The target was a lipocalin-like domain-containing protein from the Telluria group: MSFLKSAVRPKTLSRATVILMIASASQAGWADVSNNSNELVGTWTLTKVLDSSSIASIDDTEAADLVGKALVIAPDKITVAGESCRKRPTFTRHYEDAARYIRETAHAPVDRLGIPTTVEAVELSCTEALIKGYNKIVVYWKGFFFDAVKNE

The starting design was a 69-residue minibinder: SFLRRLVSFIKEGGVPNYSERALEILERKAERGEEEPYLEFEELFLEDPEEAYKKVVDKIIEEGVSELE

The predicted pose of the binder on its target:
């Protein structure tokens, strides 16, 4: 998407009626990002192991043990099953051809993920969220794909 | 080099090999001298080799592997 090259937005200023402070931030992307970021913030439960990548740092037993654990998405911090990510999330959103994207980024087939053919991916730093539906995402973590559902 | 020592340790069965693909990537990185991002785990390797391996692979996963092959 062309927006993704620019990624940041200002508080806008008008020359014709300049009574506002000029912000120097780029216009192109952060308005969308900030609105969508609020929708993901919250506590999610990992509900199911869907599939694995050929590149993983855990085995199938370890992945199964994560089912029922929390994914905590905060504005400045991501925590997966009690492990905090080192980097803060950007909440940058991309629309991707799902089969191509998953093959290229995770070396995995898309078949078992249950995501749309064109999927919205949201960068969360040490993990990534693939939008599946209302309050439903797939998260890619340690080489495994998990369904996650937002807690009430 | 750290990565060569890590790869050798995995091949000798010193820690579980969770992913043949990850080992292949690490071998290529070692051959190319591309170990700077992973040097932060070298001290951990002396104390807990399995955890060091997992952390190195975690970093590969986080970077996305499309350009590392």
């Amino acid at each position: 998407m062309s927006f993704l090259k620019s990624a940041v937005r200002p508080k806008t200023l008008s020359r014709a009626t300049v009574i506002l402070m000029i912000a120097s931030a780029s216009q192109a992307g952060w308005a969308d990002v900030s609105n969508n970021s609020n929708e993901l913030v919250g506590t999610w439960t990992l509900t199911k192991v869907l599939d694995s990548s050929s590149i993983a740092s855990i085995d199938d037993t370890e992945a199964a043990d994560l089912v029922g654990k929390a994914l905590v998405i905060a504005p400045d911090k991501i925590t997966v099953a009690g492990e905090s990510c080192r980097k803060r999330p950007t909440f940058t959103r991309h629309y991707e051809d799902a089969a191509r994207y998953i093959r290229e980024t995770a070396h995995a087939p898309v078949d078992r993920l249950g995501i749309p053919t064109t999927v919205e991916a949201v960068e969360l730093s040490c993990t990534e969220a693939l939008i599946k539906g209302y309050n439903k995402i797939v998260v890619y973590w340690k080489g495994f794909f998990f369904d996650a559902v937002k807690n009430e | 080099s750290f990565l060569r020592r890590l790869v050798s340790f995995i091949k000798e069965g010193g820690v579980p090999n969770y992913s043949e693909r990850a080992l292949e990537i690490l071998e290529r990185k070692a051959e190319r001298g591309e170990e700077e991002p992973y040097l932060e785990f070298e001290e951990l390797f002396l104390e807990d080799p399995e955890e060091a391996y997992k952390k190195v692979v975690d970093k590969i996963i986080e970077e996305g592997v499309s350009e590392l092959e």

The site consisted mostly of loops, with target Ile55, Ala56 and Tyr140 offering a hydrophobic patch among charged residues. From binder helix 4, Ile61 rested on this patch and Val57 against target Ser57, while Lys54, Lys55 and Asp58 formed salt bridges with target Glu62, Glu83 and Lys142, respectively. Binder helix 2 brought Arg21 and Ile25 against target Ile55, and Glu40 in helix 3 paired with target Arg86.

All structures and binding outcomes here were computed, and none was measured. Each design was made from the best one so far, called the template, and compared with it.

## Design 1: Lys29Leu/Ile61Lys

Lys29Leu/Ile61Lys ranked far lower than the starting template. Binder Lys29 in helix 2 had no lasting contact, whereas Ile61 had nestled among target Ile55, Ala56, Tyr140 and Lys142. The variant could not be placed reliably. A positive charge in that largely nonpolar spot, beside a target lysine, seemed the likelier problem.

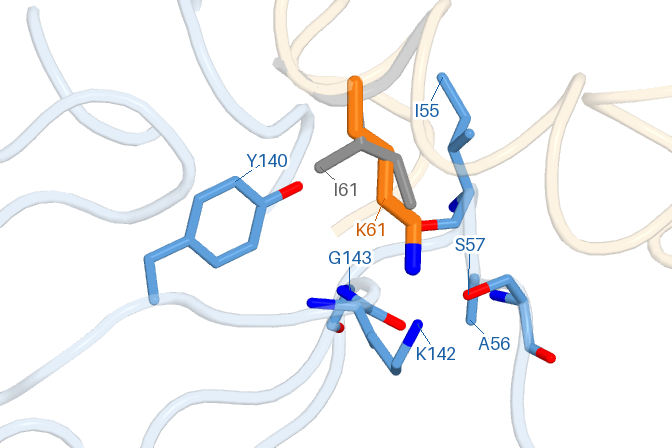
Ile61Lys laid onto the template's pose, with the old side chain gray, the new one orange, and target residues including Ile55, Tyr140 and Lys142 blue. Throughout, dashed lines are the polar contacts of just the one model drawn; the text goes by what most predictions agree on, which may be fewer bonds.

## Design 2: Arg21Leu/Glu69His

Predicted affinity was much lower with Arg21Leu/Glu69His, and no dependable binding mode emerged. Binder Arg21 had lain against target Ser54 and Ile55 and hydrogen-bonded to His107, a bond leucine's side chain cannot make. The binder's terminal Glu69 had no regular partner, so suspicion fell mainly on position 21.

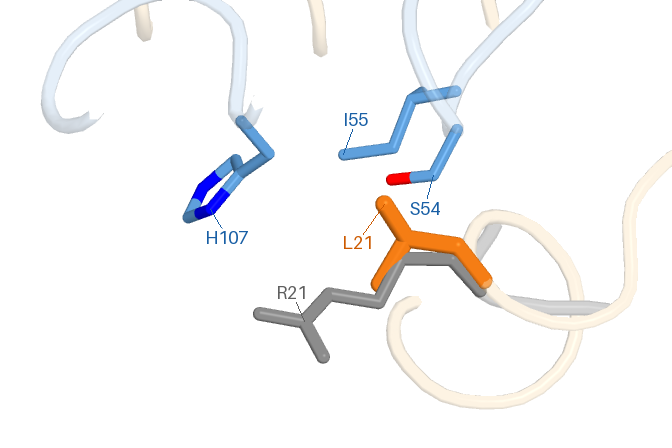
Arg21Leu on the template's pose, with target Ser54, Ile55 and His107.

## Design 3: Arg21Asn/Lys54Asn

With Arg21Asn/Lys54Asn, the modelled interaction got weaker. Binder Asn21 hydrogen-bonded to target Ser54 but no longer reached Ile55 or His107. Binder Asn54 only grazed target Ser57, giving up lysine's bond to that backbone and its salt bridge to target Glu62. The pose shifted, and binder Lys55 parted from target Glu83. The short, neutral side chains probably lacked the necessary reach.

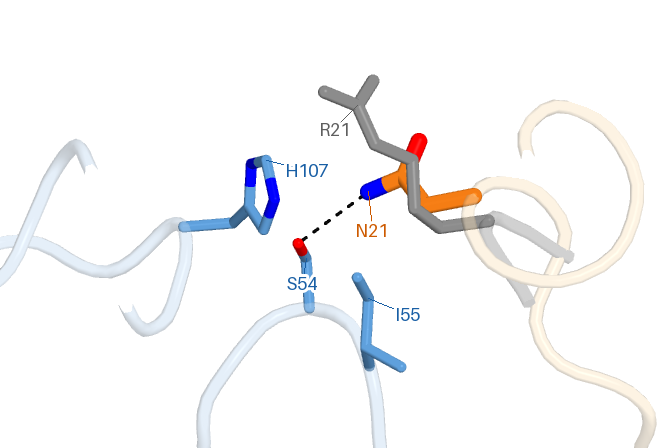
Arg21Asn with target Ser54, Ile55 and His107.

## Design 4: Arg21Leu/Ala22Gly/Lys54Arg/Glu69Phe

Arg21Leu/Ala22Gly/Lys54Arg/Glu69Phe ranked lower. The binder sat differently, with Leu21 against target Lys142 and Arg54 against target Arg9, while Gly22 and Phe69 held no consistent contacts. Keeping a positive charge at binder position 54 thus did not preserve the bridge to target Glu62 in this combination. Glycine may also have loosened helix 2.

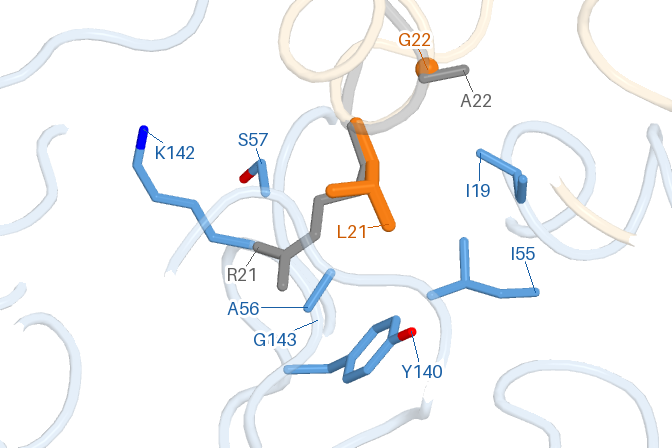
Arg21Leu/Ala22Gly, with the template laid onto the new pose, near target Ile55, Tyr140 and Lys142.

## Design 5: Arg21Met/Lys54Ser

Arg21Met/Lys54Ser lowered the predicted affinity. The binder again adopted another orientation, in which Met21 met target Leu4 and Lys142 and Ser54 had no stable partner. Both mutations removed long, positively charged side chains, whose polar contacts may have helped set the original orientation.

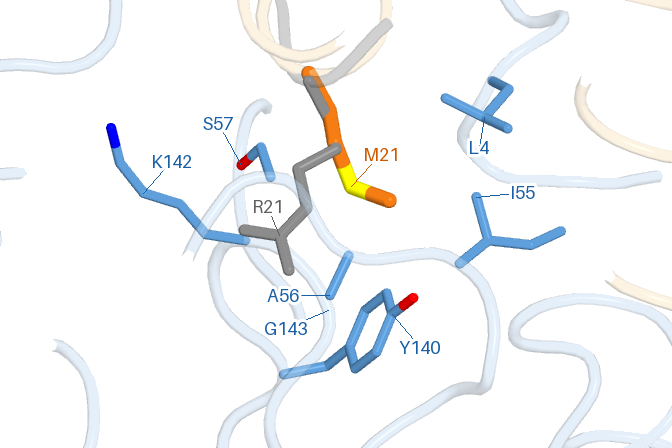
Arg21Met, with the template laid onto the new pose, near target Leu4, Ile55 and Lys142.

## Design 6: Val57Leu/Asp58Thr

The modelled interaction became far weaker with Val57Leu/Asp58Thr, and the binder's position was uncertain. Both original residues had contacted target Ser57, and Asp58 had also paired with target Lys142. Threonine cannot form that salt bridge, and the larger leucine may have crowded the target loop.

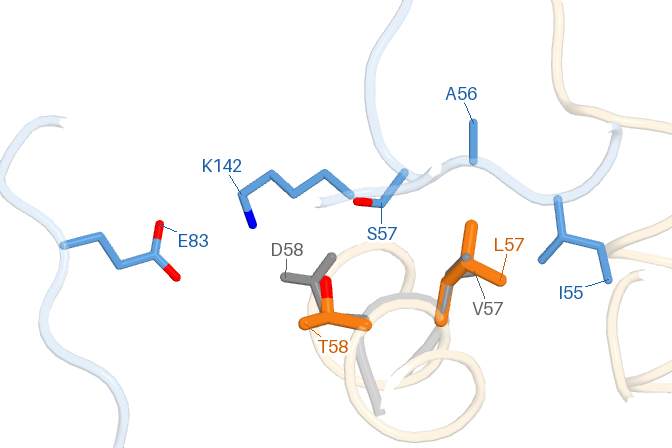
Val57Leu/Asp58Thr on the template's pose, with target Ser57, Glu83 and Lys142.

## Design 7: Ala22Trp/Glu40Gln

Ala22Trp/Glu40Gln ranked below the template. Ala22 in binder helix 2 had just brushed target Ile55, whereas tryptophan lay against target Ser54 and Pro109 in a different pose. Binder Gln40 lost the salt bridge to target Arg86. Either the added bulk or the missing charge could have driven the rearrangement.

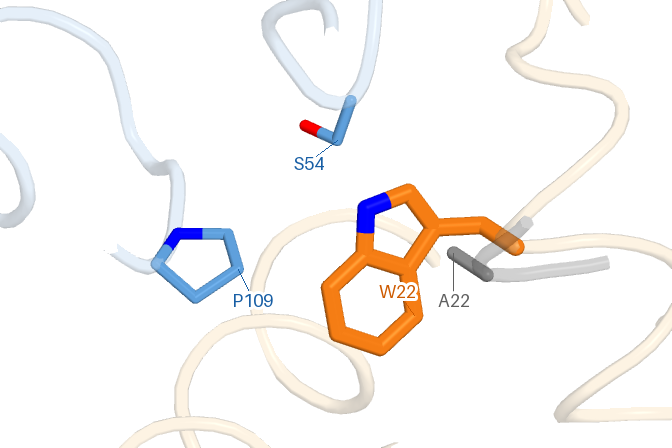
Ala22Trp, with the template laid onto the new pose, beside target Ser54 and Pro109.

## Design 8: Ile61Gln/Glu62Met

Predicted affinity fell sharply with Ile61Gln/Glu62Met, which gave no trustworthy pose. Glutamine put a polar amide where binder Ile61 had covered the hydrophobic patch, plausibly a poor match. Binder Glu62 had rested against target Cys126, however, so its replacement may have contributed.

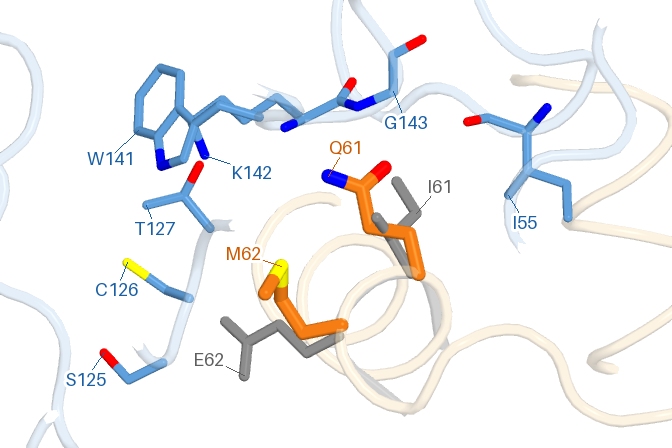
Ile61Gln/Glu62Met with target Ile55, Cys126, Trp141 and Lys142.

## Design 9: Arg21Gln/Val57Ala

Arg21Gln/Val57Ala ranked much lower, and its placement was unresolved. In the template, Arg21 had leaned on target Ser54 and Ile55, and Val57 on target Ser57. Shortening both side chains probably reduced the support that helices 2 and 4 gave to the same target loop.

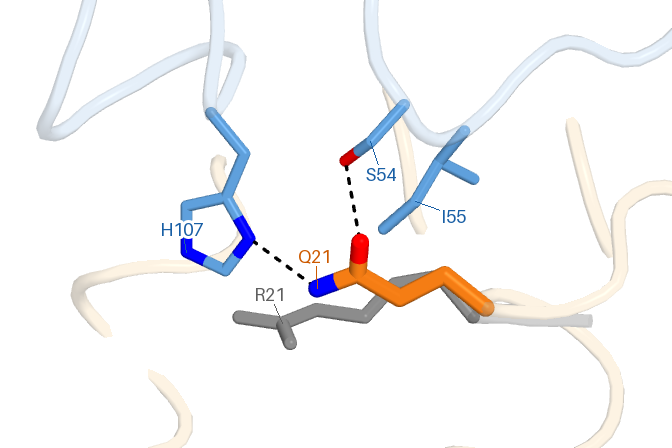
Arg21Gln beside target Ser54, Ile55 and His107.

## Design 10: Arg21Lys/Ile25Met/Lys54Glu/Ile61Val

Arg21Lys/Ile25Met/Lys54Glu/Ile61Val greatly weakened the modelled interaction, leaving no reliable complex to inspect. The fairly conservative mutations at binder positions 21, 25 and 61 all altered residues that had touched target Ile55. Lys54Glu reversed a charge facing target Glu62, so repulsion may have compounded poorer packing.

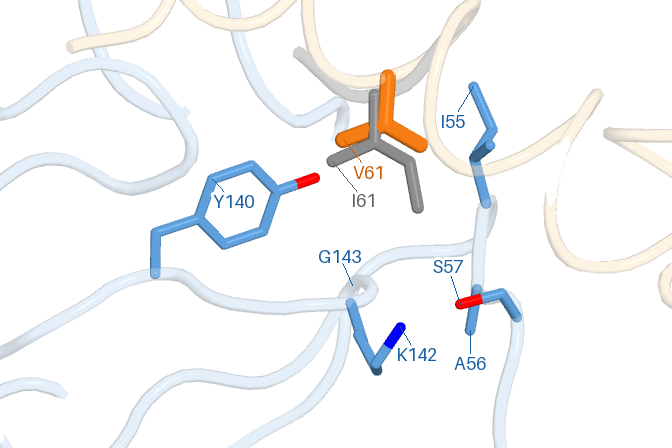
Ile61Val on the template's pose, with target Ile55, Ala56, Tyr140 and Lys142.

## Design 11: Val57Leu/Asp58Leu/Gly64Asp/Val65Leu

For Val57Leu/Asp58Leu/Gly64Asp/Val65Leu, predicted affinity was far lower, and no convincing pose was found. Binder Leu58 could not reproduce aspartate's polar bonds to target Ser57 and Lys142. The other mutations enlarged residues already near the target: Val57 by target Ser57, and loop residues Gly64 and Val65 by target Thr105. Lost bonding and crowding were both plausible.

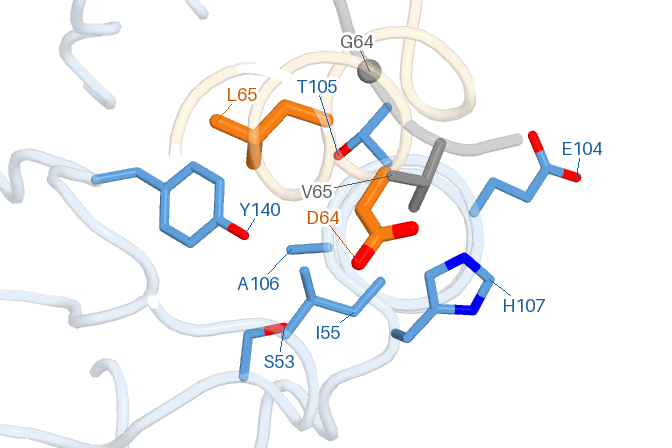
Gly64Asp/Val65Leu on the template's pose, with target Ile55, Thr105 and His107.

## Design 12: Ile10Val/Pro16Lys

Ile10Val/Pro16Lys ranked higher and became the template. Neither position, in binder helix 1 and the following loop, engaged the target consistently before or after. Elsewhere, binder Tyr18 left target Ile58, binder Val65 left target His107, and binder Lys54 lost its hydrogen bond to the target Ser57 backbone. The contacts did not explain the gain, though an effect on the binder's own fold was possible.

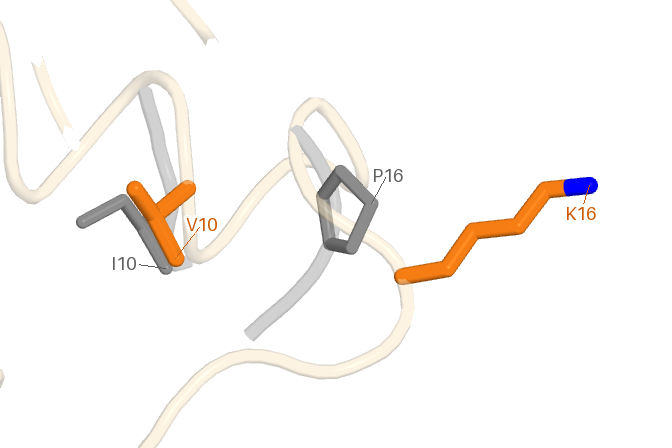
Ile10Val/Pro16Lys, with no target residue close enough to draw.

## Design 13: Ile25Met/Val65Thr

Against the new template, Ile25Met/Val65Thr made the modelled interaction much weaker. Binder Met25 retained contact with target Ile55, and Thr65 lay against target Tyr140, where valine had only skimmed target Thr105. These changes hardly accounted for so large a drop, although flexible methionine and polar threonine may have suited the hydrophobic patch less well.

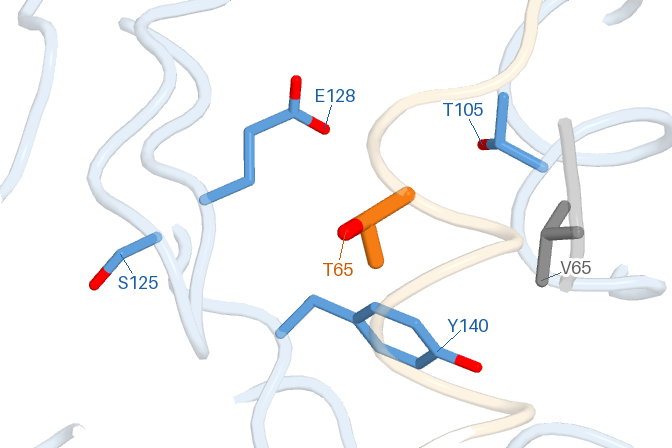
Val65Thr, with the template laid onto the new pose, near target Thr105, Glu128 and Tyr140.

## Design 14: Arg21Gln/Asp58Glu

Arg21Gln/Asp58Glu ranked far lower. Binder Gln21 nevertheless gained hydrogen bonds to target Ser54 and His107, which arginine lacked in this template. Binder Glu58 kept the bridge to target Lys142 and stayed near the like-charged target Glu83, but lost the hydrogen bond to target Ser57. Aspartate's shorter reach or arginine's charge may have mattered more than the added bonds.

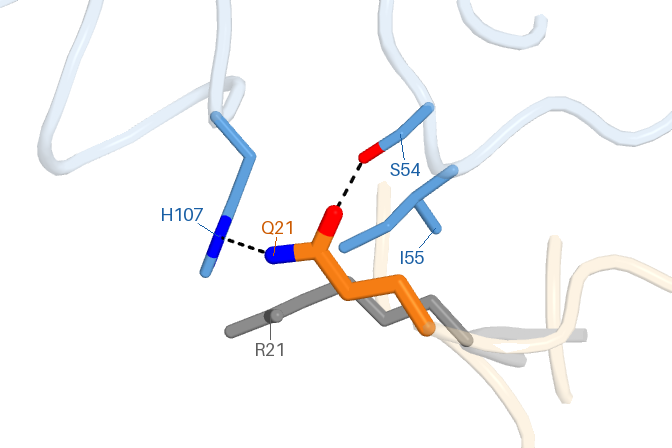
Arg21Gln with target Ser54, Ile55 and His107.

## Design 15: Lys11Arg/Phe41Tyr

Predicted affinity was higher with Lys11Arg/Phe41Tyr, and both mutations were carried forward. Position 11 in binder helix 1 remained off the interface, while Tyr41 in helix 3 touched target Arg86 only lightly, as phenylalanine had. A hydroxyl could suit that charged neighbour, but the contacts showed no clear change, and neither mutation was tested alone.

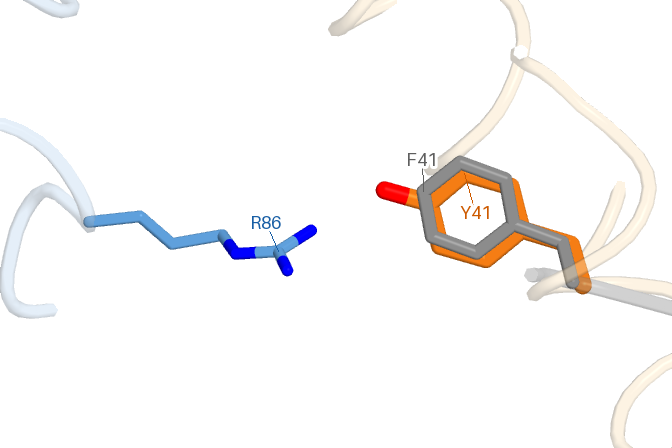
Phe41Tyr beside target Arg86.

## Design 16: Ser19Gln/Ala22Val/Ile61Trp/Glu62Leu

The modelled interaction got far weaker with Ser19Gln/Ala22Val/Ile61Trp/Glu62Leu. Binder Trp61 still covered the patch and hydrogen-bonded to the target Ile55 backbone, but the pose shifted, and binder Leu62 met target Trp141 and Arg86 instead of Cys126. Binder loop residue 19 traded its bond to the target Ser54 backbone for contact with Ile55, and Val22 found no steady partner. The salt bridge from binder Glu40 to target Arg86 also broke. Accommodating tryptophan may have pulled the rest of the interface out of register.

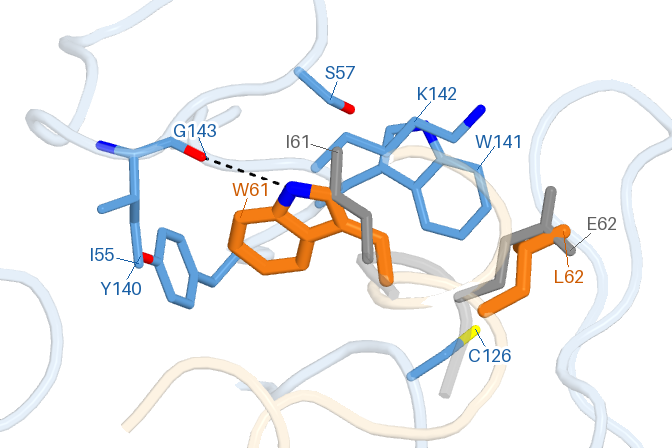
Ile61Trp/Glu62Leu, with the template laid onto the new pose, near target Ile55, Cys126, Tyr140 and Trp141.

## Design 17: Leu46Glu/Glu50Lys/Glu67Asp/Glu69Asn

Leu46Glu/Glu50Lys/Glu67Asp/Glu69Asn strengthened the modelled interaction and became the template. These positions, in binder helix 3, helix 4 and the tail, had no persistent target contacts in either version. The mutations redistributed charge and removed a hydrophobic side chain, which might have helped indirectly, but the contacts offered no explanation.

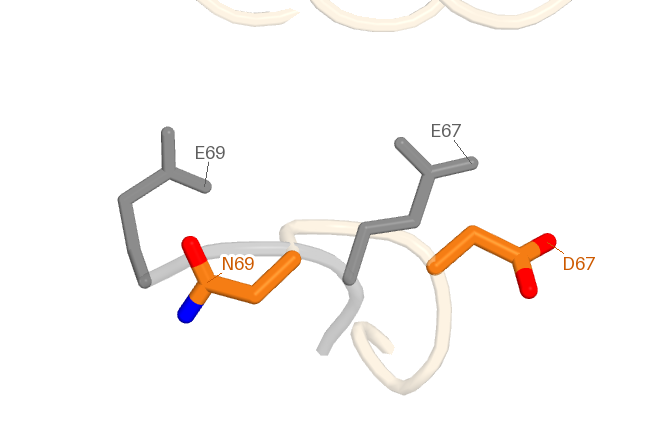
Glu67Asp/Glu69Asn, with the earlier binder laid onto the new pose and no target residue near enough to draw.

## Design 18: Lys54Leu/Glu62Ile

Lys54Leu/Glu62Ile gave a much lower predicted affinity and no well-defined pose. Leucine could not sustain the salt bridge from binder Lys54 to target Glu62. The binder's own Glu62 had lain against target Cys126, where branched isoleucine may have fitted poorly.

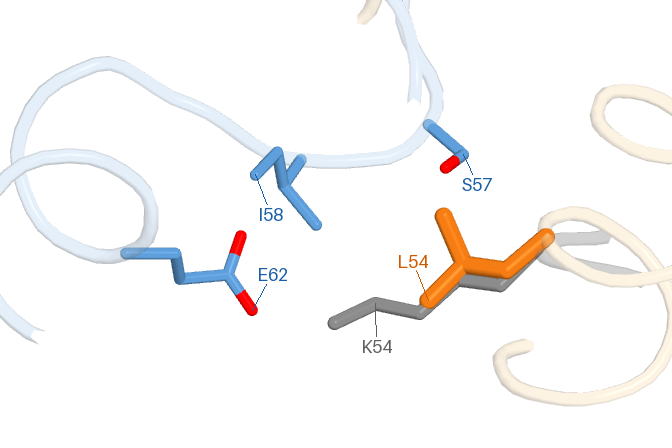
Lys54Leu on the template's pose, with target Ser57, Ile58 and Glu62.

## What the predictions favor

Design 17 was the best overall, carrying its own mutations along with Ile10Val/Pro16Lys and Lys11Arg/Phe41Tyr. It ranked far higher than the start, and its interface was confidently predicted.

Its sequence was: SFLRRLVSFVREGGVKNYSERALEILERKAERGEEEPYLEYEELFEEDPKEAYKKVVDKIIEEGVSDLN

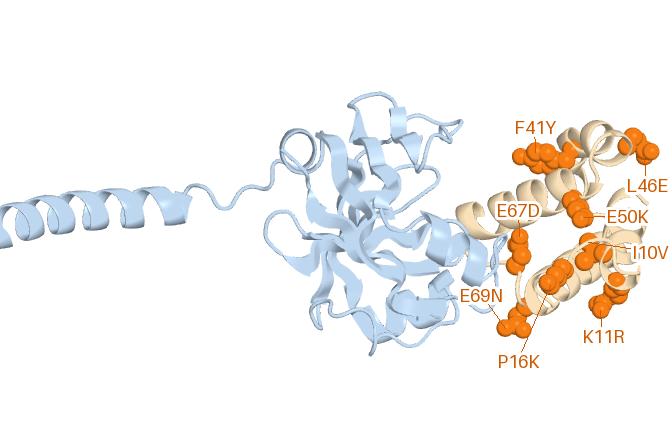
The final complex, with the target pale blue, the binder pale orange, and side chains that differ from the start as orange spheres.

The gains came from mutations outside the interface or at its edge. Because mutations always came in groups, preferences at single positions remain inferences.

The predictions favor moderately sized aliphatic side chains at the centre: binder Ile61 on target Ile55, Ala56, Tyr140 and Lys142, binder Ile25 on target Ile55, and binder Val57 on target Ala56 and Ser57. Around these, they favor complementary charges, with binder Asp58 reaching target Lys142 and hydrogen-bonding to Ser57, and binder Lys54, Lys55 and Glu40 pairing with target Glu62, Glu83 and Arg86, respectively. They also favor keeping the long binder Arg21 along target Ser54 and Ile55, and binder Glu62 against target Cys126. Hydroxyl-bearing residues completed the final model, with binder Ser19 hydrogen-bonded to the target Ser54 backbone and Tyr41 to target Arg86.

On the binder, the predictions argue against polar or differently sized residues at position 61, resizing Ala22 or Val57, and replacing Arg21, Lys54 or Asp58, even with a side chain of the same charge.